# Shaping an antibody against 6-carboxy-5,6,7,8-tetrahydropterin synthase

The binder covers a surface of β-strands, a neighbouring helix and several loops on 6-carboxy-5,6,7,8-tetrahydropterin synthase from Nitrospinota. This surface mixes aromatic rings with small polar groups and charges of both signs. Every structure here is predicted, and every verdict on binding is computed from those structures rather than measured.

Target sequence: MYEVYVTTRFSAAHQLRGYDGKYENLHGHNWTASVTVEAKELDEIGVGIDFVELKRMVDDFLSKLDYHNINEVPPFDTQNPSAENIARWLFKQLEAAIDKQHARVKRVEVYETPESGAAYFE

Starting antibody Fv: VH: QVQLVQSGAEVKKPGSSVKVSCKASGYTIMKGLIHWVRQAPGQGLEWMGEINPKIGFADYNQRFKGRVTITADESTSTAYMELSSLRSEDTAVYYCARMIQLSTFAFDIWGQGTLVTVSS VL: DIVMTQTPLSLSVTPGQPASISCRSSQSFGRPIFDPFFHWYLQKPGQSPQLLIYEVSNRASGVPDRFSGSGSGTDFTLKISRVEAEDVGVYYCMQSLSEPLTFGQGTKLEIK

Co-folded model of the target and the binder:
Amino acid sequence: MYEVYVTTRFSAAHQLRGYDGKYENLHGHNWTASVTVEAKELDEIGVGIDFVELKRMVDDFLSKLDYHNINEVPPFDTQNPSAENIARWLFKQLEAAIDKQHARVKRVEVYETPESGAAYFE
Amino acid sequence: QVQLVQSGAEVKKPGSSVKVSCKASGYTIMKGLIHWVRQAPGQGLEWMGEINPKIGFADYNQRFKGRVTITADESTSTAYMELSSLRSEDTAVYYCARMIQLSTFAFDIWGQGTLVTVSS
Amino acid sequence: DIVMTQTPLSLSVTPGQPASISCRSSQSFGRPIFDPFFHWYLQKPGQSPQLLIYEVSNRASGVPDRFSGSGSGTDFTLKISRVEAEDVGVYYCMQSLSEPLTFGQGTKLEIK
Repeated sequence: MYEVYVTTRFSAAHQLRGYDGKYENLHGHNWTASVTVEAKELDEIGVGIDFVELKRMVDDFLSKLDYHNINEVPPFDTQNPSAENIARWLFKQLEAAIDKQHARVKRVEVYETPESGAAYFE
Repeated sequence: QVQLVQSGAEVKKPGSSVKVSCKASGYTIMKGLIHWVRQAPGQGLEWMGEINPKIGFADYNQRFKGRVTITADESTSTAYMELSSLRSEDTAVYYCARMIQLSTFAFDIWGQGTLVTVSS
Repeated sequence: DIVMTQTPLSLSVTPGQPASISCRSSQSFGRPIFDPFFHWYLQKPGQSPQLLIYEVSNRASGVPDRFSGSGSGTDFTLKISRVEAEDVGVYYCMQSLSEPLTFGQGTKLEIK
């Protein structure tokens, strides 16, 4: 088994709804995302998955959030856009898009600051 | 060509306000953050604040709390920085700068700068 | 606020010789995945700043390969393998890790 990971970053605002009887003010973060994919086999040049292509795929999904108010982007128009929920969302988007014969999504980490993040894995 | 073109130099008296414009050319201001950075004569660079023109969200360096207002006008593709209650210490060149989308978080395009001189 | 401290504040270099500029952060960037919030700018005499190196080590468009960046955590370095006359100006590091965004004090590079 081999693990391949990529990291990328996006800028977005969010607001958590109904937290402890209060709503947070809208605020922005420079977010970091790290995606780990597991591969069973290598190709003819010894690569489990092309990390340039993996990064492009991740960036395509994150482009829906980049420079947005995440609260206006489905499913976050109804689900709170916490780091936990964003990590799960990205995991599920990538899982649906990846070639499951050769690889699987192992772990997604999402950080709103270097000190504050969440991970989703199955 | 992608450019940020700023308004001309200004001479102001203490206690007045100045509003510097920053017009995007070759792209729409809706695609990226606009930041404001100043440089006093012979000094380094100081970040003042930013605006996300797409969502209308501005954020400021607390050092300038209450004196700086950053806005954007989508129809003219122009951002503005207004500094109030001017002091002689506010004499500086004021720059607008674009932050590159998605993956860099660096200033890739800078305006030419606007000299604001505050003197009695 | 994160303080970025540059050394030296001034360099005088014979053309063709190497130069090295250090930038130290008052806070660690932490895990290496956060280091890409570190950048270098060059302000040539009478000009606006221009992006030189982004995300620690990536040269901006049009920047010669004699410029290289490295570092992690608290310590970052800009190197010029062979200084040329056009490299004169003030070099600034910057962090975009947390607001307020902050710059180093600048390093003035001059030709001997």

Numbering runs sequentially along each chain and follows no antibody convention. Binder residues carry the label VH or VL, and unlabelled residues belong to the target.

## The light-chain loops and the strands

Problem: What happens to binding of the target when the binder carries VL Ile33Ser?

Solution: Binding is predicted to deteriorate, so we keep the starting design. In CDR-L1, VL Ile33 rests against Thr7 and Tyr111 on the target's strands. With serine, the model cannot place the binder reliably, which leaves no new contacts to read. We can infer that a small hydroxyl side chain is a poor substitute for hydrocarbon against a threonine methyl and a tyrosine ring.

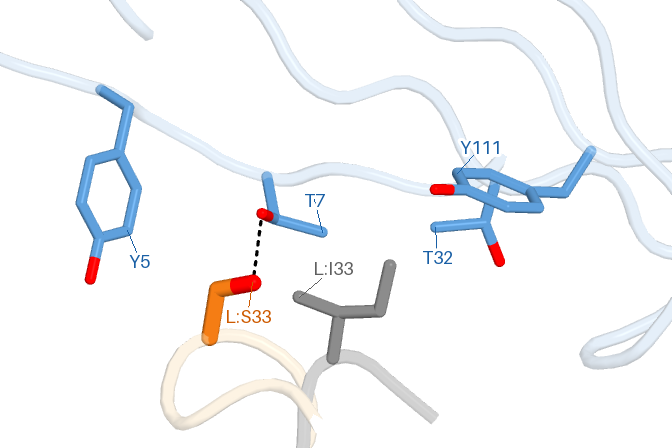
VL Ile33Ser is shown with the old side chain in gray, the new one in orange, and target Tyr5, Thr7, Thr32 and Tyr111 in blue. The close-ups each come from a single predicted structure, whose polar contacts are dashed; the description keeps to bonds found in a majority of the models.

Problem: Would the VL Leu101Tyr variant be preferred over the starting design for engaging the target?

Solution: Yes, it is predicted to bind better, and it becomes the best design so far. The leucine in CDR-L3 has no consistent target contact, whereas tyrosine hydrogen-bonds to Asn30. Elsewhere, VH Leu102 loses its backbone hydrogen bond to Asp66. A polar group may suit the surroundings of Asn30 better than pure hydrocarbon does, whether or not the new bond itself matters.

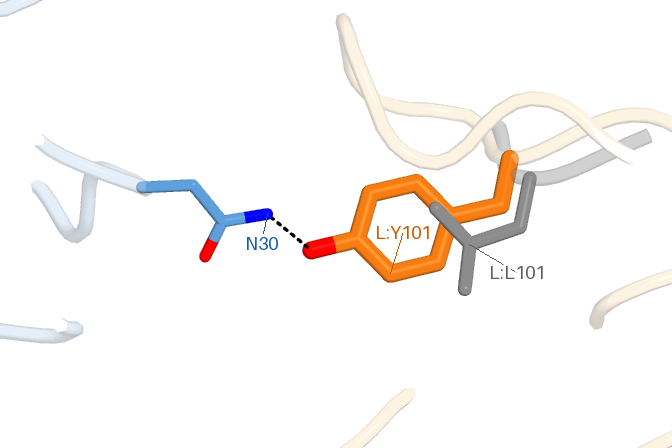
VL Leu101Tyr is shown beside target Asn30.

## The heavy chain around Tyr67

Problem: Does VH Gln101Ser give better affinity than the best design so far has?

Solution: Yes, predicted affinity is better, and we carry the change forward. The glutamine in CDR-H3 hydrogen-bonds to Tyr67 through its backbone. Serine keeps that bond, adds hydrogen bonds to Asp66 and Tyr67, and nestles against Phe10, Ser11 and Tyr67, although VH Met99 loses its backbone bond to Tyr67. A short polar side chain probably fits more closely where strand meets loop.

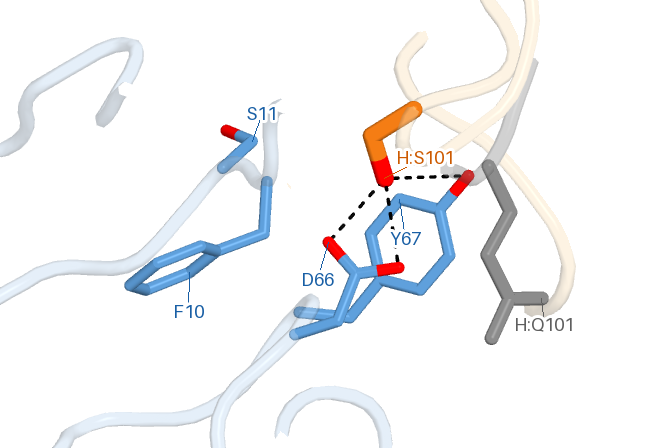
VH Gln101Ser is shown with target Phe10, Ser11, Asp66 and Tyr67.

Problem: What happens to binding with VH Asn52Ile?

Solution: Binding is expected to improve, so this change stays too. The asparagine in CDR-H2 touches Tyr67 and hydrogen-bonds to its backbone, while isoleucine keeps only the packing. VH Leu33 now reaches Ser11, and VH Ser101 no longer leans on Tyr67. Why might giving up a hydrogen bond pay? Burying an amide costs it its bonds to water, so a branched hydrocarbon may be the better neighbour for this tyrosine.

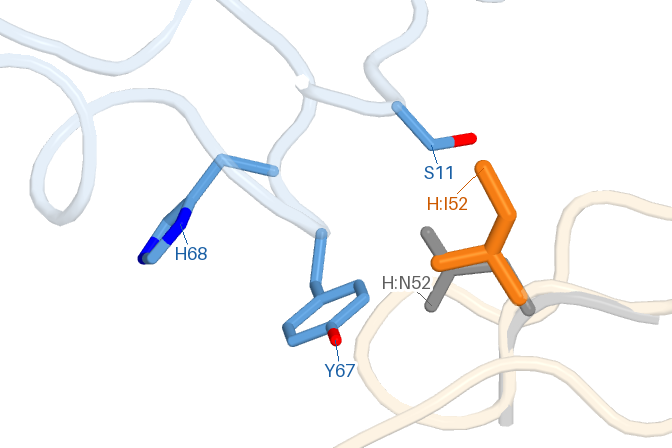
VH Asn52Ile is shown with target Ser11, Tyr67 and His68.

Problem: Would the VH Thr104Ala variant be preferred over the best design so far?

Solution: No; neither is predicted to bind better, and threonine stays. Neither side chain at this CDR-H3 position holds a steady contact with the target. Some contacts lapse elsewhere with no evident cost: VH Leu102 with Ser63, VH Phe105 with Ser11, and the backbone hydrogen bond from VL Ser96 to Asn30.

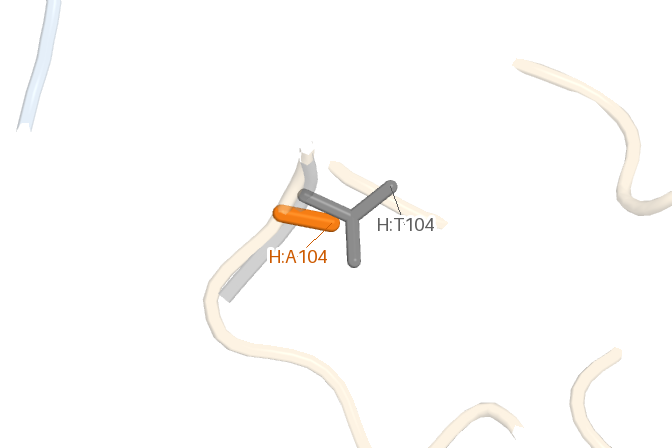
VH Thr104Ala is shown with no target residue near enough to draw.

## Both chains, from the His27 region to the helix

Problem: Do VH Phe57Leu, VH Ile100Val and VL Ser96Ile together give better affinity?

Solution: Yes, computed affinity is better, and all three go forward. In CDR-H2, VH Phe57 covers Leu26, His27 and Gly28, while leucine meets only His27. In CDR-H3, valine gives up the faint contact of VH Ile100 with Tyr67. In CDR-L3, the backbone hydrogen bond of VL Ser96 to Asn30 gives way to a glancing touch from isoleucine.

Elsewhere, VH Lys31 gains contact with Tyr67 and VL Ile33 with Thr32. VH Ser101 loses Phe10 and its backbone bond to Tyr67, and VH Phe105 loses Ser11. These contacts do not readily explain the gain, and we cannot credit any one change.

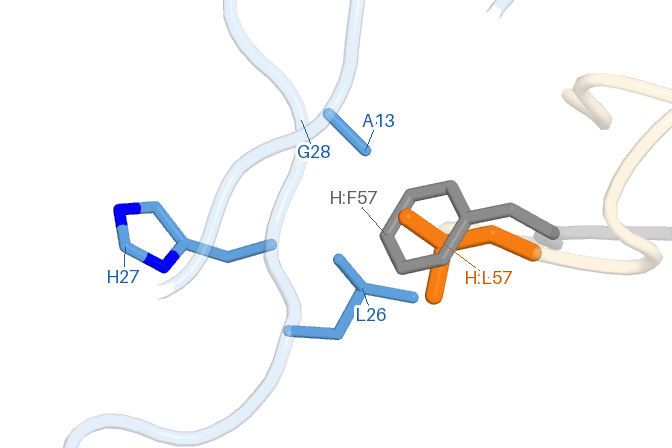
VH Phe57Leu is shown with target Ala13, Leu26, His27 and Gly28.

Problem: What happens when the binder carries VH Lys54Tyr, VH Leu102His and VL Arg31Tyr?

Solution: Predicted binding deteriorates, and we keep none of them. Tyrosine preserves the contacts of VH Lys54 with Tyr67 and His68. In CDR-H3, VH Leu102 lies along Asp59, Leu62 and Ser63 of the helix and the nearby Asp66, whereas histidine only grazes Arg9, Asp66 and Tyr67. In CDR-L1, VL Arg31 forms a salt bridge with Glu109 and a hydrogen bond to Tyr111, and the uncharged tyrosine finds no lasting partner.

VH Ser101 regains Phe10 and its backbone bond to Tyr67, while VH Lys31 leaves Tyr67. The lost helix packing and charge pair are plausible causes, but this variant cannot separate them.

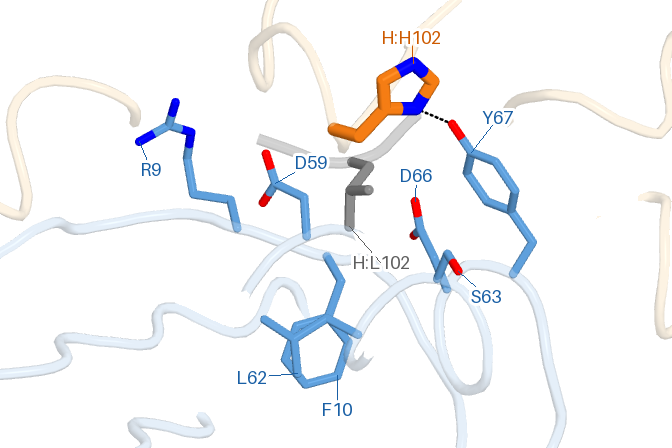
VH Leu102His is shown with target Arg9, Phe10, Asp59, Leu62, Ser63, Asp66 and Tyr67.

## The strand surface at Asn30 and Ser11

Problem: Would the VL Tyr101Asn variant be preferred for engaging the target?

Solution: No; it is predicted to bind about as well as the best design so far, so tyrosine stays. Asparagine drops the hydrogen bond to Asn30 and makes no steady contact, while VL Gln27 gains a hydrogen bond to Glu115. The bond to Asn30 therefore looks dispensable. Tyrosine and asparagine both offer polarity that the original leucine lacks, which may be what counts.

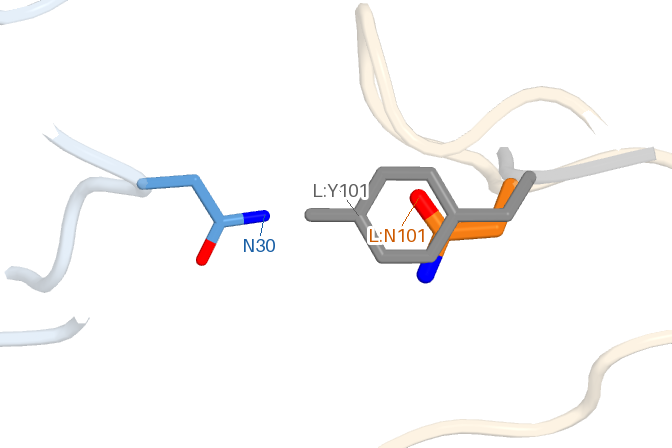
VL Tyr101Asn is shown beside target Asn30.

Problem: Does VH Phe105Ile give this binder better affinity?

Solution: No, modelled affinity is about equal, and we keep phenylalanine. Its ring in CDR-H3 lies against Arg9, Phe10 and Asn30. Isoleucine retains Arg9 and Asn30, while VH Ser101 and VH Leu102 take up contact with Phe10, and VH Ser101 bonds to the backbone of Ser11. The neighbours may be compensating for the smaller side chain.

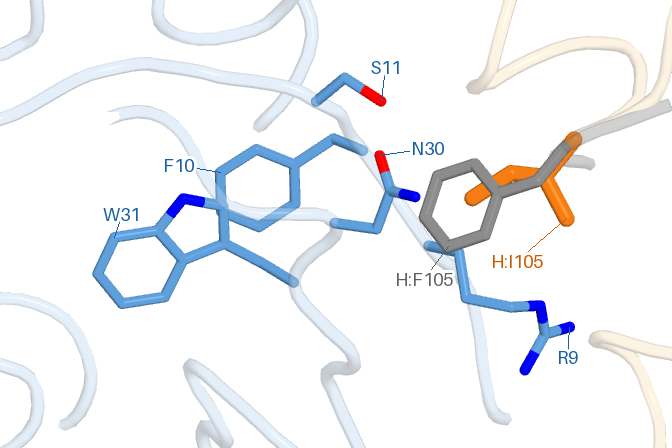
VH Phe105Ile is shown with target Arg9, Phe10, Ser11, Asn30 and Trp31.

Problem: What happens to binding with VH Leu33Asp?

Solution: Binding is expected to deteriorate, so leucine stays. In CDR-H1, it sits against Ser11, and aspartate replaces that packing with a hydrogen bond to the same residue. Stripping water from a carboxylate is costly, and the bond to serine probably fails to repay it.

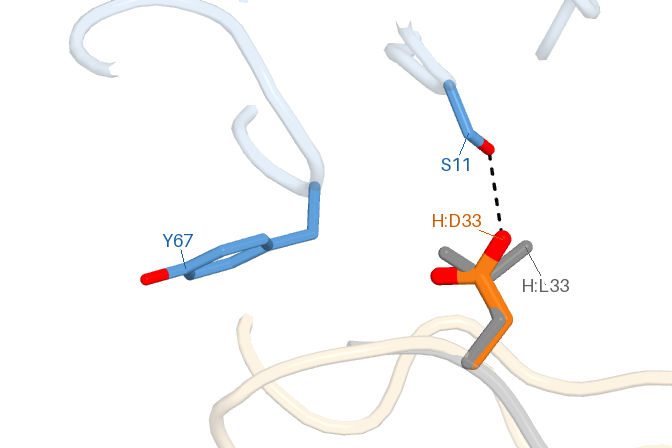
VH Leu33Asp is shown with target Ser11 and Tyr67.

## CDR-H1, CDR-H2 and CDR-L1

Problem: Would the VH Lys54Asn variant be preferred over the best design so far?

Solution: No; the prediction favors neither, and lysine remains. The lysine in CDR-H2 lies against Tyr67 and His68. Asparagine loses His68 but still touches Tyr67 and hydrogen-bonds to its backbone. VH Ser101 also gains contact with Ser11, and VL Phe37 with Pro114. A positive charge appears unnecessary here.

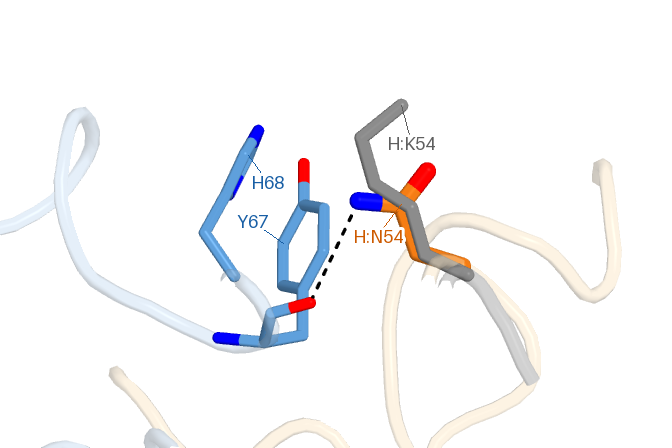
VH Lys54Asn is shown with target Tyr67 and His68.

Problem: Do VH Gly32Gln, VH Leu57Asn and VL Phe34Thr together give better affinity?

Solution: No, predicted affinity is far poorer, and all three are set aside. Glutamine, like VH Gly32, only brushes Tyr67. Asparagine trades the His27 contact of VH Leu57 for Ala13 and Leu26. The ring of VL Phe34 spans Thr32, Tyr111 and Pro114, and threonine holds none of them.

Farther off, VL Arg31 loses its salt bridge to Glu109, and VH Leu102 leaves Asp59 and Leu62. VH Ile52 reaches Ala12, and backbone hydrogen bonds form from VH Lys31 to Tyr67 and from VH Ser103 to Arg9. Removing the aromatic ring is a plausible cause of the large drop, though that change is not tested alone.

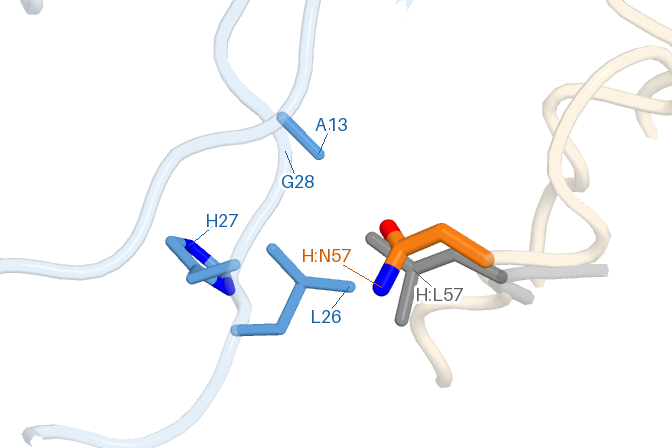
VH Leu57Asn is shown with target Ala13, Leu26, His27 and Gly28.

Problem: What happens when the binder carries VH Gly32Ser?

Solution: Binding is predicted to stay level, so glycine remains. Either residue at this CDR-H1 position just skims Tyr67. VH Lys31 exchanges its packing against Tyr67 for a backbone hydrogen bond, VH Ser101 gains Phe10 and a bond to the Ser11 backbone, and VH Leu102 loses Leu62. These shifts seem to balance.

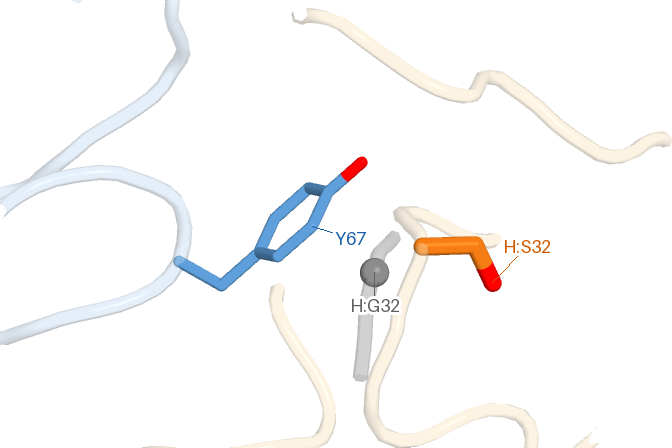
VH Gly32Ser is shown beside target Tyr67.

Problem: Would the VH Gly32Met variant be preferred for engaging the target?

Solution: No; computed binding is about the same, and we again keep glycine. Despite its length, methionine also only grazes Tyr67. The neighbours shift as they do with serine, and VL Pro36 additionally loses Arg9. The side chain here probably contributes little to the interface.

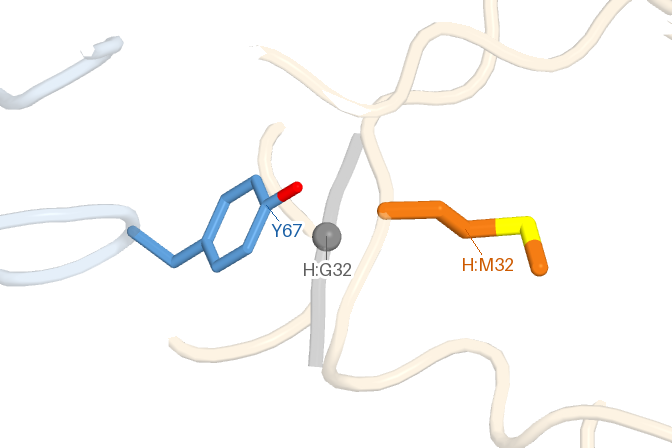
VH Gly32Met is shown beside target Tyr67.

## The whole interface

The best design overall carries VH Asn52Ile, VH Phe57Leu, VH Ile100Val, VH Gln101Ser, VL Ser96Ile and VL Leu101Tyr. It is predicted to bind far better than the start, and its interface is modelled with confidence.

Final sequence: VH: QVQLVQSGAEVKKPGSSVKVSCKASGYTIMKGLIHWVRQAPGQGLEWMGEIIPKIGLADYNQRFKGRVTITADESTSTAYMELSSLRSEDTAVYYCARMVSLSTFAFDIWGQGTLVTVSS VL: DIVMTQTPLSLSVTPGQPASISCRSSQSFGRPIFDPFFHWYLQKPGQSPQLLIYEVSNRASGVPDRFSGSGSGTDFTLKISRVEAEDVGVYYCMQILSEPYTFGQGTKLEIK

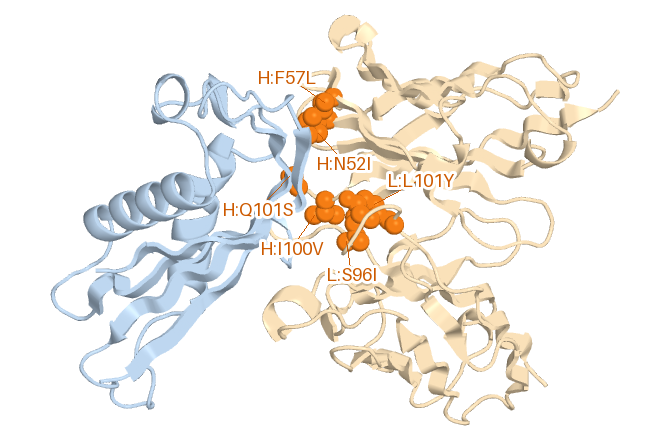
The whole final complex is shown with the target in pale blue, the binder in pale orange, and side chains that differ from the start as orange spheres.

What, then, does this target want from a binder? Around Tyr67 and Ser11, the predictions favor hydrophobic side chains at VH 33 and VH 52, with a small polar one at VH 101. Near Asn30 they favor tyrosine or asparagine over leucine at VL 101, and they accept phenylalanine or isoleucine at VH 105. Over Thr7, Thr32 and Tyr111, they favor the hydrophobic cover of VL Ile33 and probably VL Phe34. VL Arg31 opposite Glu109 and VH Leu102 along the helix also look worth keeping, although, as with VL Phe34, the evidence comes from combined changes.

The predictions leave room for variation at VH 32, VH 54 and VH 104. They disfavor a carboxylate against Ser11 and small polar replacements for the hydrophobic residues of CDR-L1. Where hydrocarbon already fits this surface, they favor keeping it, even when a polar replacement offers a hydrogen bond.